Client: The target is an HD domain-containing protein from Methanomicrobiales, and the sequence may be one domain of it. Target sequence: MREQDCIALLRHAGCSEGVIAHCRAVRDLALTYASNPIVDRDLVEAGALLHDIGRGVTHDLHHAEAGGAICRSLGLDDAVAAIVERHIGAGLTTDECSILNLTPCDCMPRTLEEKIVAHADNLVKGTRIITLEERLVRAIALPRRQRKRIYRLALEVELLR

Client: The binder is a nanobody. Starting sequence: QVQLQESGGGSVQPGGSLTLSCAASGYTSSITIMGWFRQAPGKENEGVAAILLSTGFTTYADSVKGRFTISRDNAKDTVYLRMNSLKPEDTAIYYCASFSLRRLLLDDFEYWGQGTQVTVSS

Here is the predicted structure of the unmutated complex.
């Protein structure tokens, strides 16, 4: 899927130009982890561009599940929808989703492409790339287990560069 | 290899102020982040404030923004939490924590103090 097609889908879903600019910045960073041939670079690009498509309908944590539903209703590959659903922080377990009043599902990133997009999103604030250290300082309000998962995800993905 | 010692806890009335301090010792050159956490009876540990030592960037939980300030002593491995406009909801054991991101072993990632009690009661 070409970038122009992804941007058109974001606009059609109601995403602001600020959200679109953020998704482009996340895609640019995510592709720096996609040089290894075991990574599906086209999937990383599409997943990163579309990861916040649910922000067309909501800006709270529901945007991940809403975005997955939007991707499926558009007939996009399930692999893209999975990236979108699993991009919050370093993933959410079924119990964590329930506590947060989200649909109970295992929203932990599993594939390399899912992990790359989630990690890249963690290191982009608006359109600015931040350090892992700043990301973890900004995560002070998260439960300890979620902060540790962000750190572990970063260690894993940074090995791909 | 990093040891943290909190001080400054105590009892105050609502609207009062306290300043907590946390002195780090041992292998302090590895520390990248220092922060304050609290645990009220029957509640999970929650992050309150953190500071990135290299840049001075700070962040706060929404519940304490505008009332609490984290700061550091540039000459010492010490951070402070200045707490103003204290509320009964701020009653908790406050823990200092340090994070050493240059170490990749997870059991060396975080170091915690023993905690200091803050009680806000009418």

Client: How does it sit?

Consultant: It sits on a surface of helices and an adjoining loop, where greasy target residues such as Val137 and Ile140 mix with charged ones such as Glu133, Arg138 and Arg144. In the binder, Ile33 in CDR1 rests on target Glu133 and Val137. CDR2 supplies Ala50, Leu52, Phe57 and Thr59. In CDR3, Leu101 covers target Glu133, Leu136 and Tyr151, and Glu110 forms a salt bridge with Arg144. Both chains are numbered straight through from their first residue. The structures and the binding outcomes discussed here all come from a prediction model; no assay has tested them.

Client: First round: tyrosine in place of Leu52, the CDR2 residue that lies on target Glu133. Would it help or hurt the interaction with the target?

Consultant: Hurt, and by a wide margin, in the prediction. The model finds no dependable placement for Tyr52. A bulkier, aromatic side chain probably doesn't suit this spot. The starting design remains the best design so far.

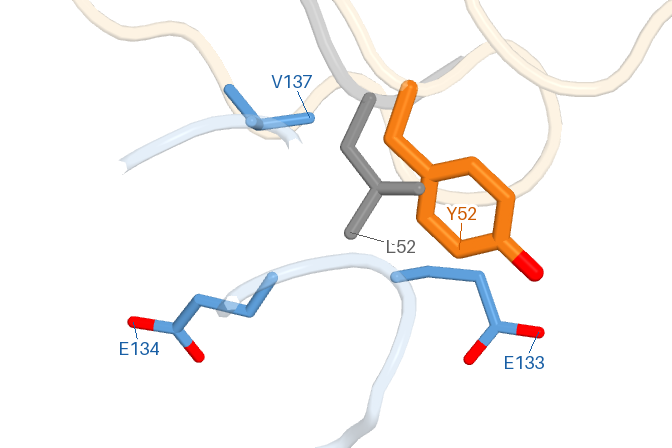
Tyrosine in place of Leu52, with the old side chain gray, the new one orange, and target Glu133, Glu134 and Val137 blue. The close-ups each come from a single predicted structure, whose polar contacts are dashed; a bond that most other predictions lack is treated as absent in the text.

Client: Next, serine in place of Leu106 in CDR3, where leucine touches target Tyr151 and Arg152. Should I prioritize it when choosing which binders to make?

Consultant: No particular reason to; predicted binding is about unchanged, and the swap isn't carried forward. Ser106 gives up the greasy contacts, but its backbone hydrogen-bonds to Tyr151, which may make up for them.

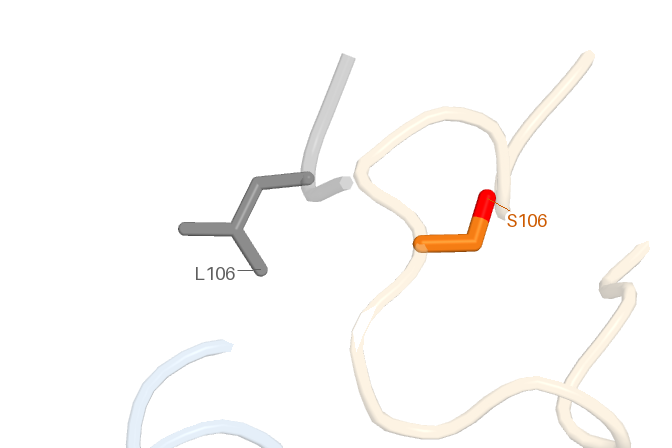
Serine in place of Leu106, with the old binder laid onto the new pose and no target residue close enough to be drawn.

Client: Isoleucine in place of Leu104, also in CDR3. The leucine only grazes target Leu155. What consequence does the swap have for binding?

Consultant: Binding is predicted to become weaker, so Leu104 stays. Oddly, Ile104 makes more contact, reaching target Lys148 and Tyr151. Elsewhere, the binder's Ile33 trades Glu133 for Leu136. The contacts don't really explain the loss.

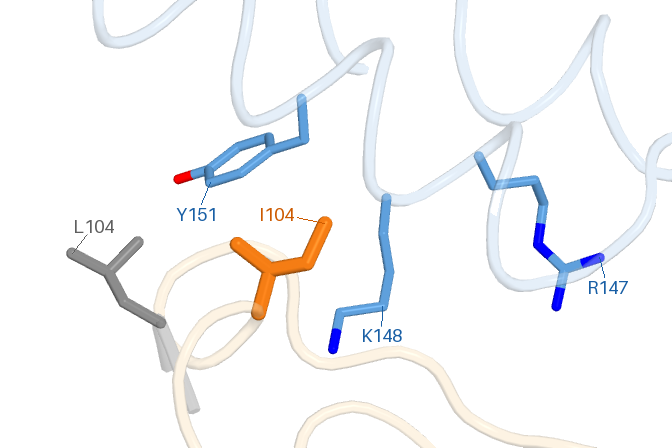
Isoleucine in place of Leu104, with the old binder laid onto the new pose and target Arg147, Lys148 and Tyr151 shown.

Client: Valine in place of Ile33, the CDR1 residue against target Glu133 and Val137. Help or hurt?

Consultant: Hurt, according to the model, and Ile33 is kept. Val33 still meets Val137 but loses Glu133, and the binder's Thr59 loses Arg138. The shorter side chain probably covers less of the target.

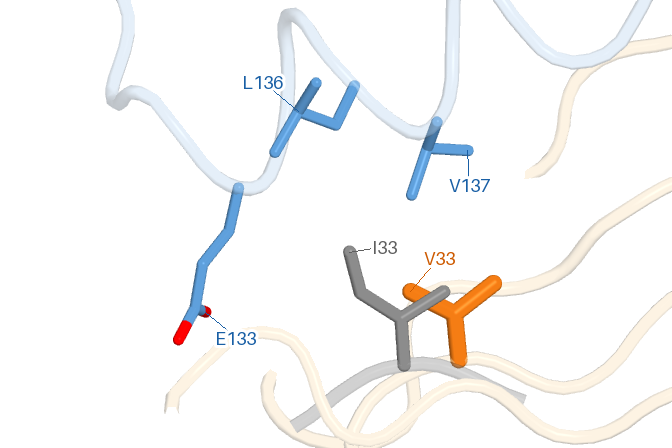
Valine in place of Ile33, beside target Glu133, Leu136 and Val137.

Client: Serine in place of Phe57 in CDR2. The phenylalanine spans target Glu134, Val137 and Arg138. Is it one to prioritize?

Consultant: There's no particular reason; predicted binding comes out about the same, and Phe57 stays. Ser57 has no lasting contact with the target, while Ile33, Phe109 and Glu110 of the binder each pick up a neighbor. Those small gains may offset the loss.

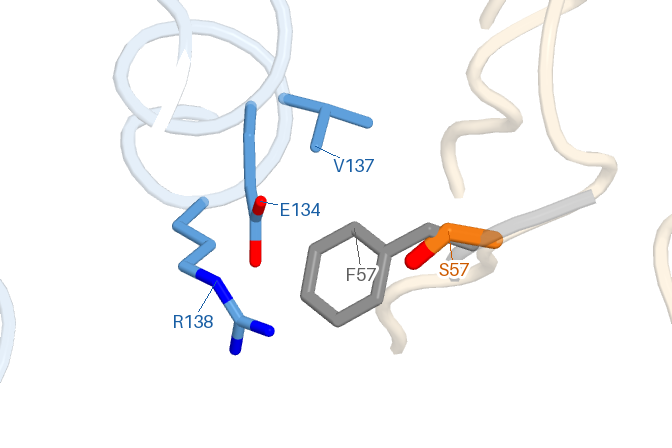
Serine in place of Phe57, near target Glu134, Val137 and Arg138.

Client: Same position, but arginine in place of Phe57. What does that do to binding?

Consultant: It becomes weaker in the prediction, so the swap is dropped. Arg57 does form a salt bridge with target Glu134, but it also brings positive charge close to target Arg138. That repulsion may cost more than the salt bridge returns.

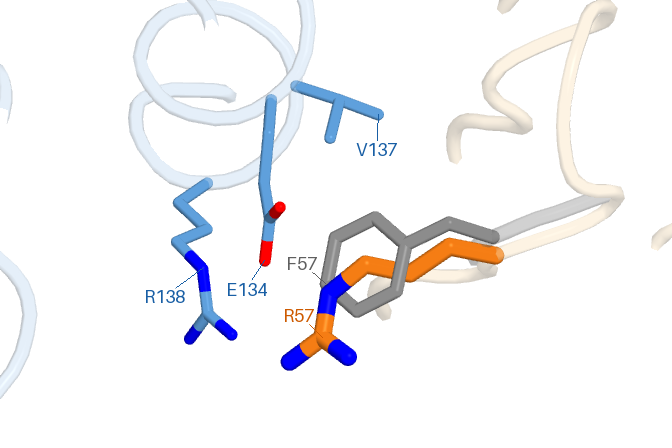
Arginine in place of Phe57, near target Glu134, Val137 and Arg138.

Client: Phenylalanine in place of Ala50, a small CDR2 residue against target Ile140. Would it help or hurt?

Consultant: It is predicted to hurt, severely. Phe50 has no position the model trusts, and Ala50 stays. The likely trouble is size: the new side chain is far larger than alanine.

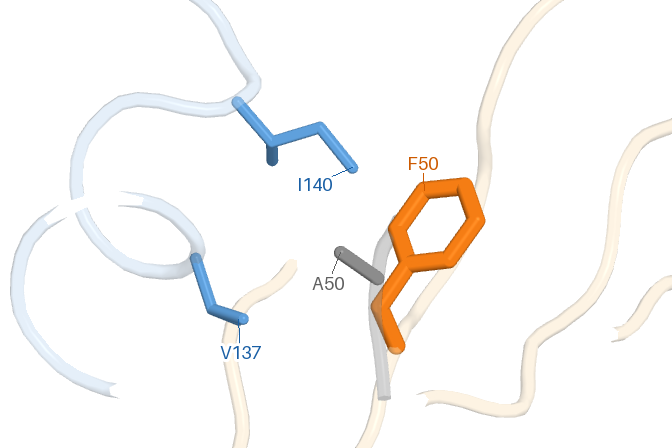
Phenylalanine in place of Ala50, beside target Val137 and Ile140.

Client: Back to CDR3, with asparagine in place of Leu106, which touches target Tyr151 and Arg152. Should it be prioritized?

Consultant: Not for any reason the model gives: expected binding is about the same, and leucine stays. Asn106 keeps no stable contact with the target, yet little is lost, so the leucine's contacts probably contribute little.

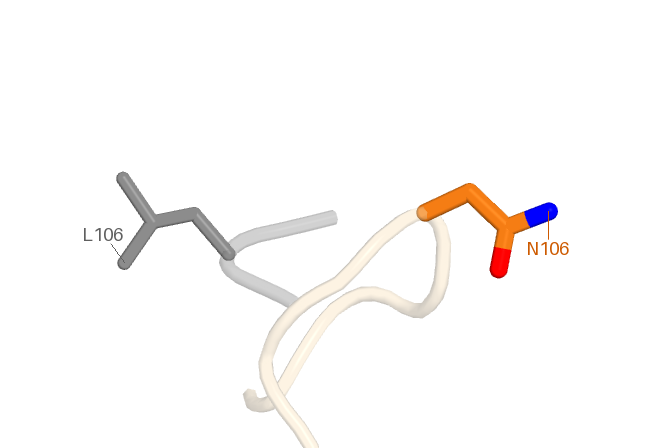
Asparagine in place of Leu106, with the old binder laid onto the new pose and no target residue close enough to be drawn.

Client: And valine in place of Leu106, again judged against those contacts with Tyr151 and Arg152?

Consultant: No real consequence; binding is predicted to be about unchanged, and the best design so far stands. Val106 keeps Tyr151 and loses Arg152. Greasy or polar, the side chain here seems to matter little.

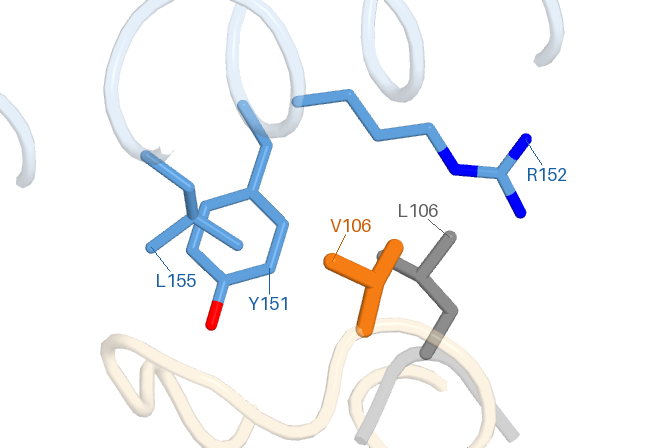
Valine in place of Leu106, with target Tyr151, Arg152 and Leu155 shown.

Client: Proline in place of Leu52, the residue on target Glu133. Help or hurt?

Consultant: Hurt, with a large predicted drop, so Leu52 stays. The model can't place Pro52 reliably. Proline is rigid and may not suit the local backbone.

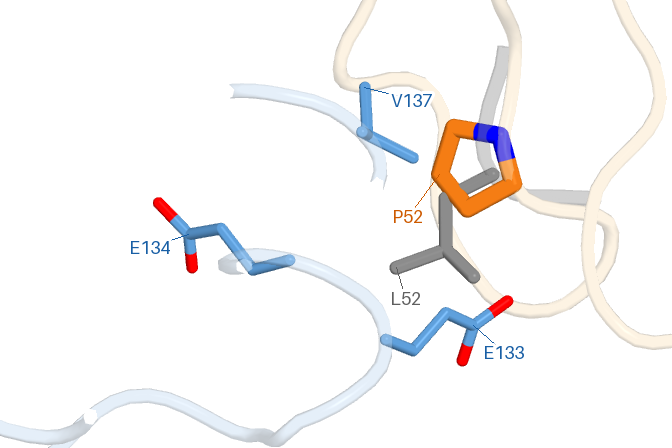
Proline in place of Leu52, near target Glu133, Glu134 and Val137.

Client: Arginine in place of Leu52, then. It would put a positive charge where leucine now meets Glu133. Is it worth prioritizing?

Consultant: No, deprioritize it; binding is predicted to fall a long way, and it isn't carried forward. Arg52 gets no trustworthy pose either. Opposite charge nearby evidently isn't enough here, perhaps because the long, charged side chain fits poorly where a greasy one sat.

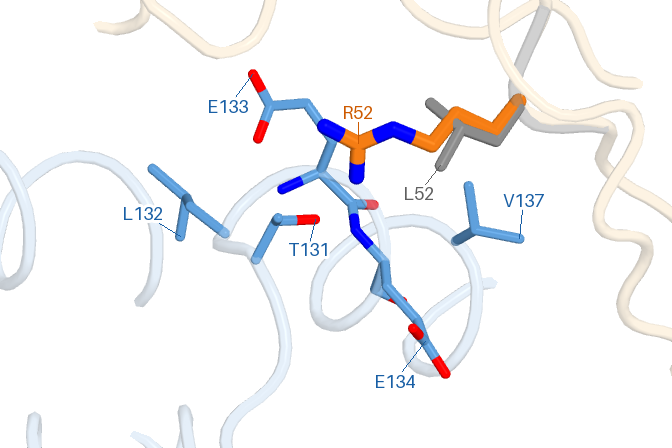
Arginine in place of Leu52, laid onto the earlier design's pose, with target Thr131, Leu132, Glu133, Glu134 and Val137 shown.

Client: Asparagine in place of Ala50, which sits against target Ile140. What is the consequence for binding?

Consultant: Much weaker binding, by the model's estimate, and alanine is retained. No convincing pose emerges for Asn50. It is both larger and more polar than alanine, and either could be the problem beside a greasy isoleucine.

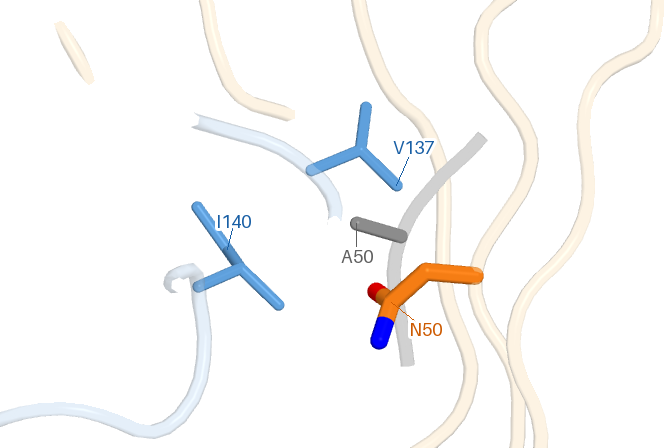
Asparagine in place of Ala50, beside target Val137 and Ile140.

Client: Leucine in place of Phe57, the residue across target Glu134, Val137 and Arg138. Would it help or hurt?

Consultant: Help, in the prediction, and plainly so. Leu57 is carried forward as part of the best design so far. It touches the same three target residues, and the binder's Leu52 now also reaches Val137. That extra greasy contact may contribute, though the change in contacts is small.

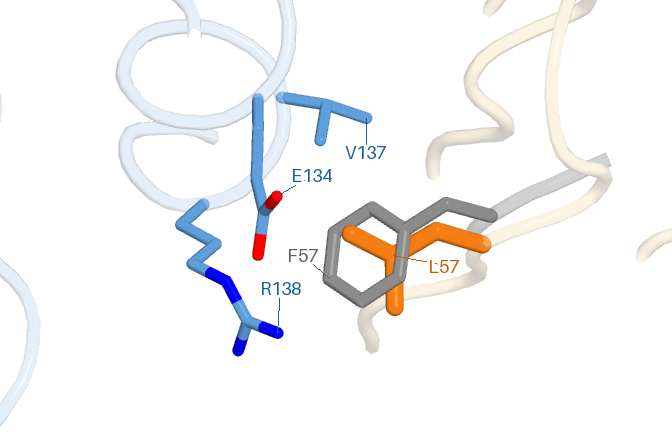
Leucine in place of Phe57, near target Glu134, Val137 and Arg138.

Client: With Leu57 in place, isoleucine in place of Ala50, still against target Ile140. Should I prioritize it?

Consultant: No, deprioritize it; predicted binding falls steeply, and Ala50 stays. Ile50 has no confident placement. Isoleucine is greasy, so polarity can't be the fault here; its extra bulk is the likelier one.

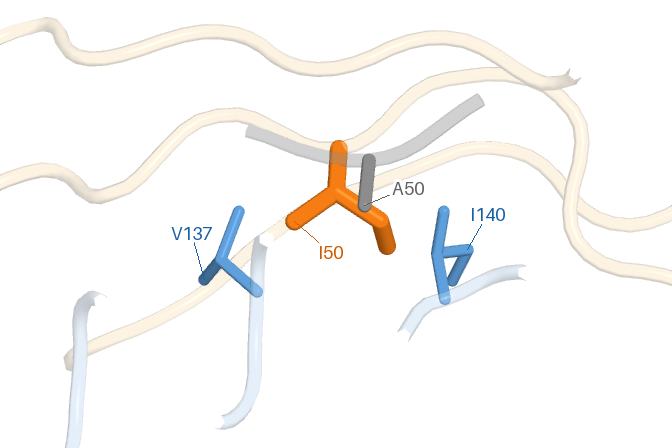
Isoleucine in place of Ala50, beside target Val137 and Ile140.

Client: Arginine in place of Leu101 in CDR3, where leucine covers target Glu133, Leu136 and Tyr151. What does it do to binding?

Consultant: Binding is predicted to become stronger, and Arg101 joins Leu57 in the best design so far. Arg101 forms a salt bridge with target Glu133 and rests on Leu132. The binder's Phe99 now covers Leu136 and Tyr151, and Ala50 reaches Val137, while Glu110 loses its salt bridge with Arg144. Pairing opposite charges at Glu133 is a likely part of the gain.

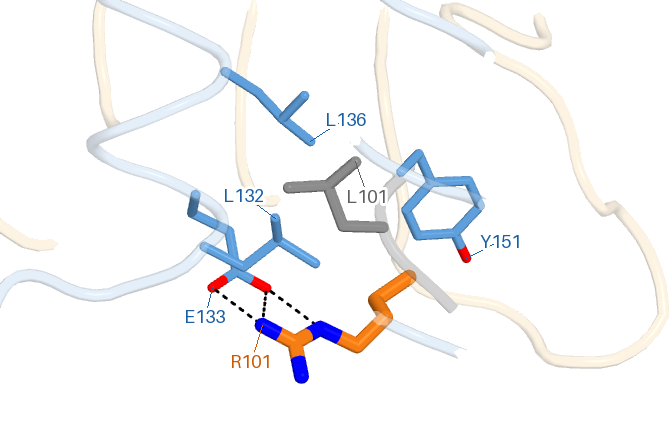
Arginine in place of Leu101, near target Leu132, Glu133, Leu136 and Tyr151.

Client: Now phenylalanine in place of Leu57, with Arg101 kept. The leucine touches target Glu134, Val137 and Arg138. Help or hurt?

Consultant: Neither, really; the model expects about the same binding, and Leu57 stays. Phe57 meets the same three residues, though Leu52 loses Val137 and Asp107 loses Lys148. Leucine's earlier advantage over phenylalanine doesn't clearly persist beside Arg101.

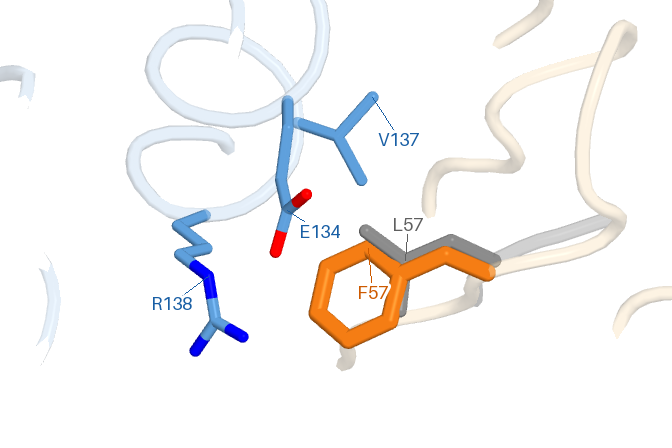
Phenylalanine in place of Leu57, near target Glu134, Val137 and Arg138.

Client: So which design comes out best overall?

Consultant: The one with Leu57 and Arg101, predicted to bind far more strongly than the starting design. Its sequence: QVQLQESGGGSVQPGGSLTLSCAASGYTSSITIMGWFRQAPGKENEGVAAILLSTGLTTYADSVKGRFTISRDNAKDTVYLRMNSLKPEDTAIYYCASFSRRRLLLDDFEYWGQGTQVTVSS

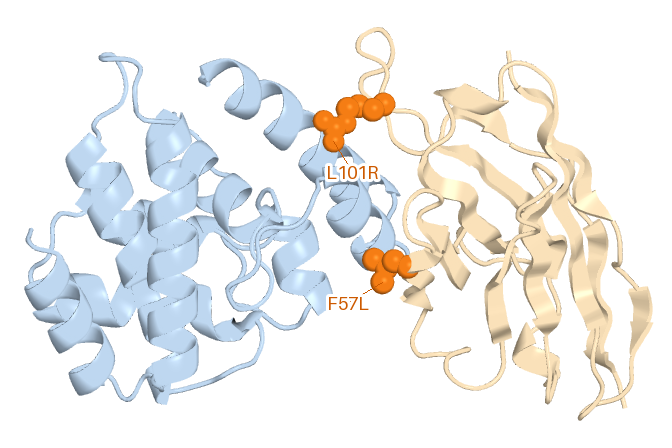
The whole complex, target pale blue and binder pale orange, with the side chains that differ from the start as orange spheres.

Client: What does this target want from a binder?

Consultant: The predictions favor a compact, greasy CDR2 over Val137 and Ile140. Position 50 should stay alanine, since every larger side chain tried there fails badly. Position 52 should stay leucine: aromatic, rigid and charged replacements all fail. Position 57 is more forgiving. Leucine is a sound choice, phenylalanine and serine can be tolerated, and arginine near target Arg138 is best avoided.

In CDR1, isoleucine at 33 is favored over valine. In CDR3, arginine at 101 suits Glu133, yet arginine at 52 fails near the same glutamate, so where the charge sits matters. Leucine at 104 is favored over isoleucine, for reasons the contacts leave open, and 106 tolerates quite different side chains. In the best design, Asp107 and Asp108 also form salt bridges with the target's basic patch, Arg144, Arg147 and Lys148. No swap tested those two, but keeping acidic residues there is sensible.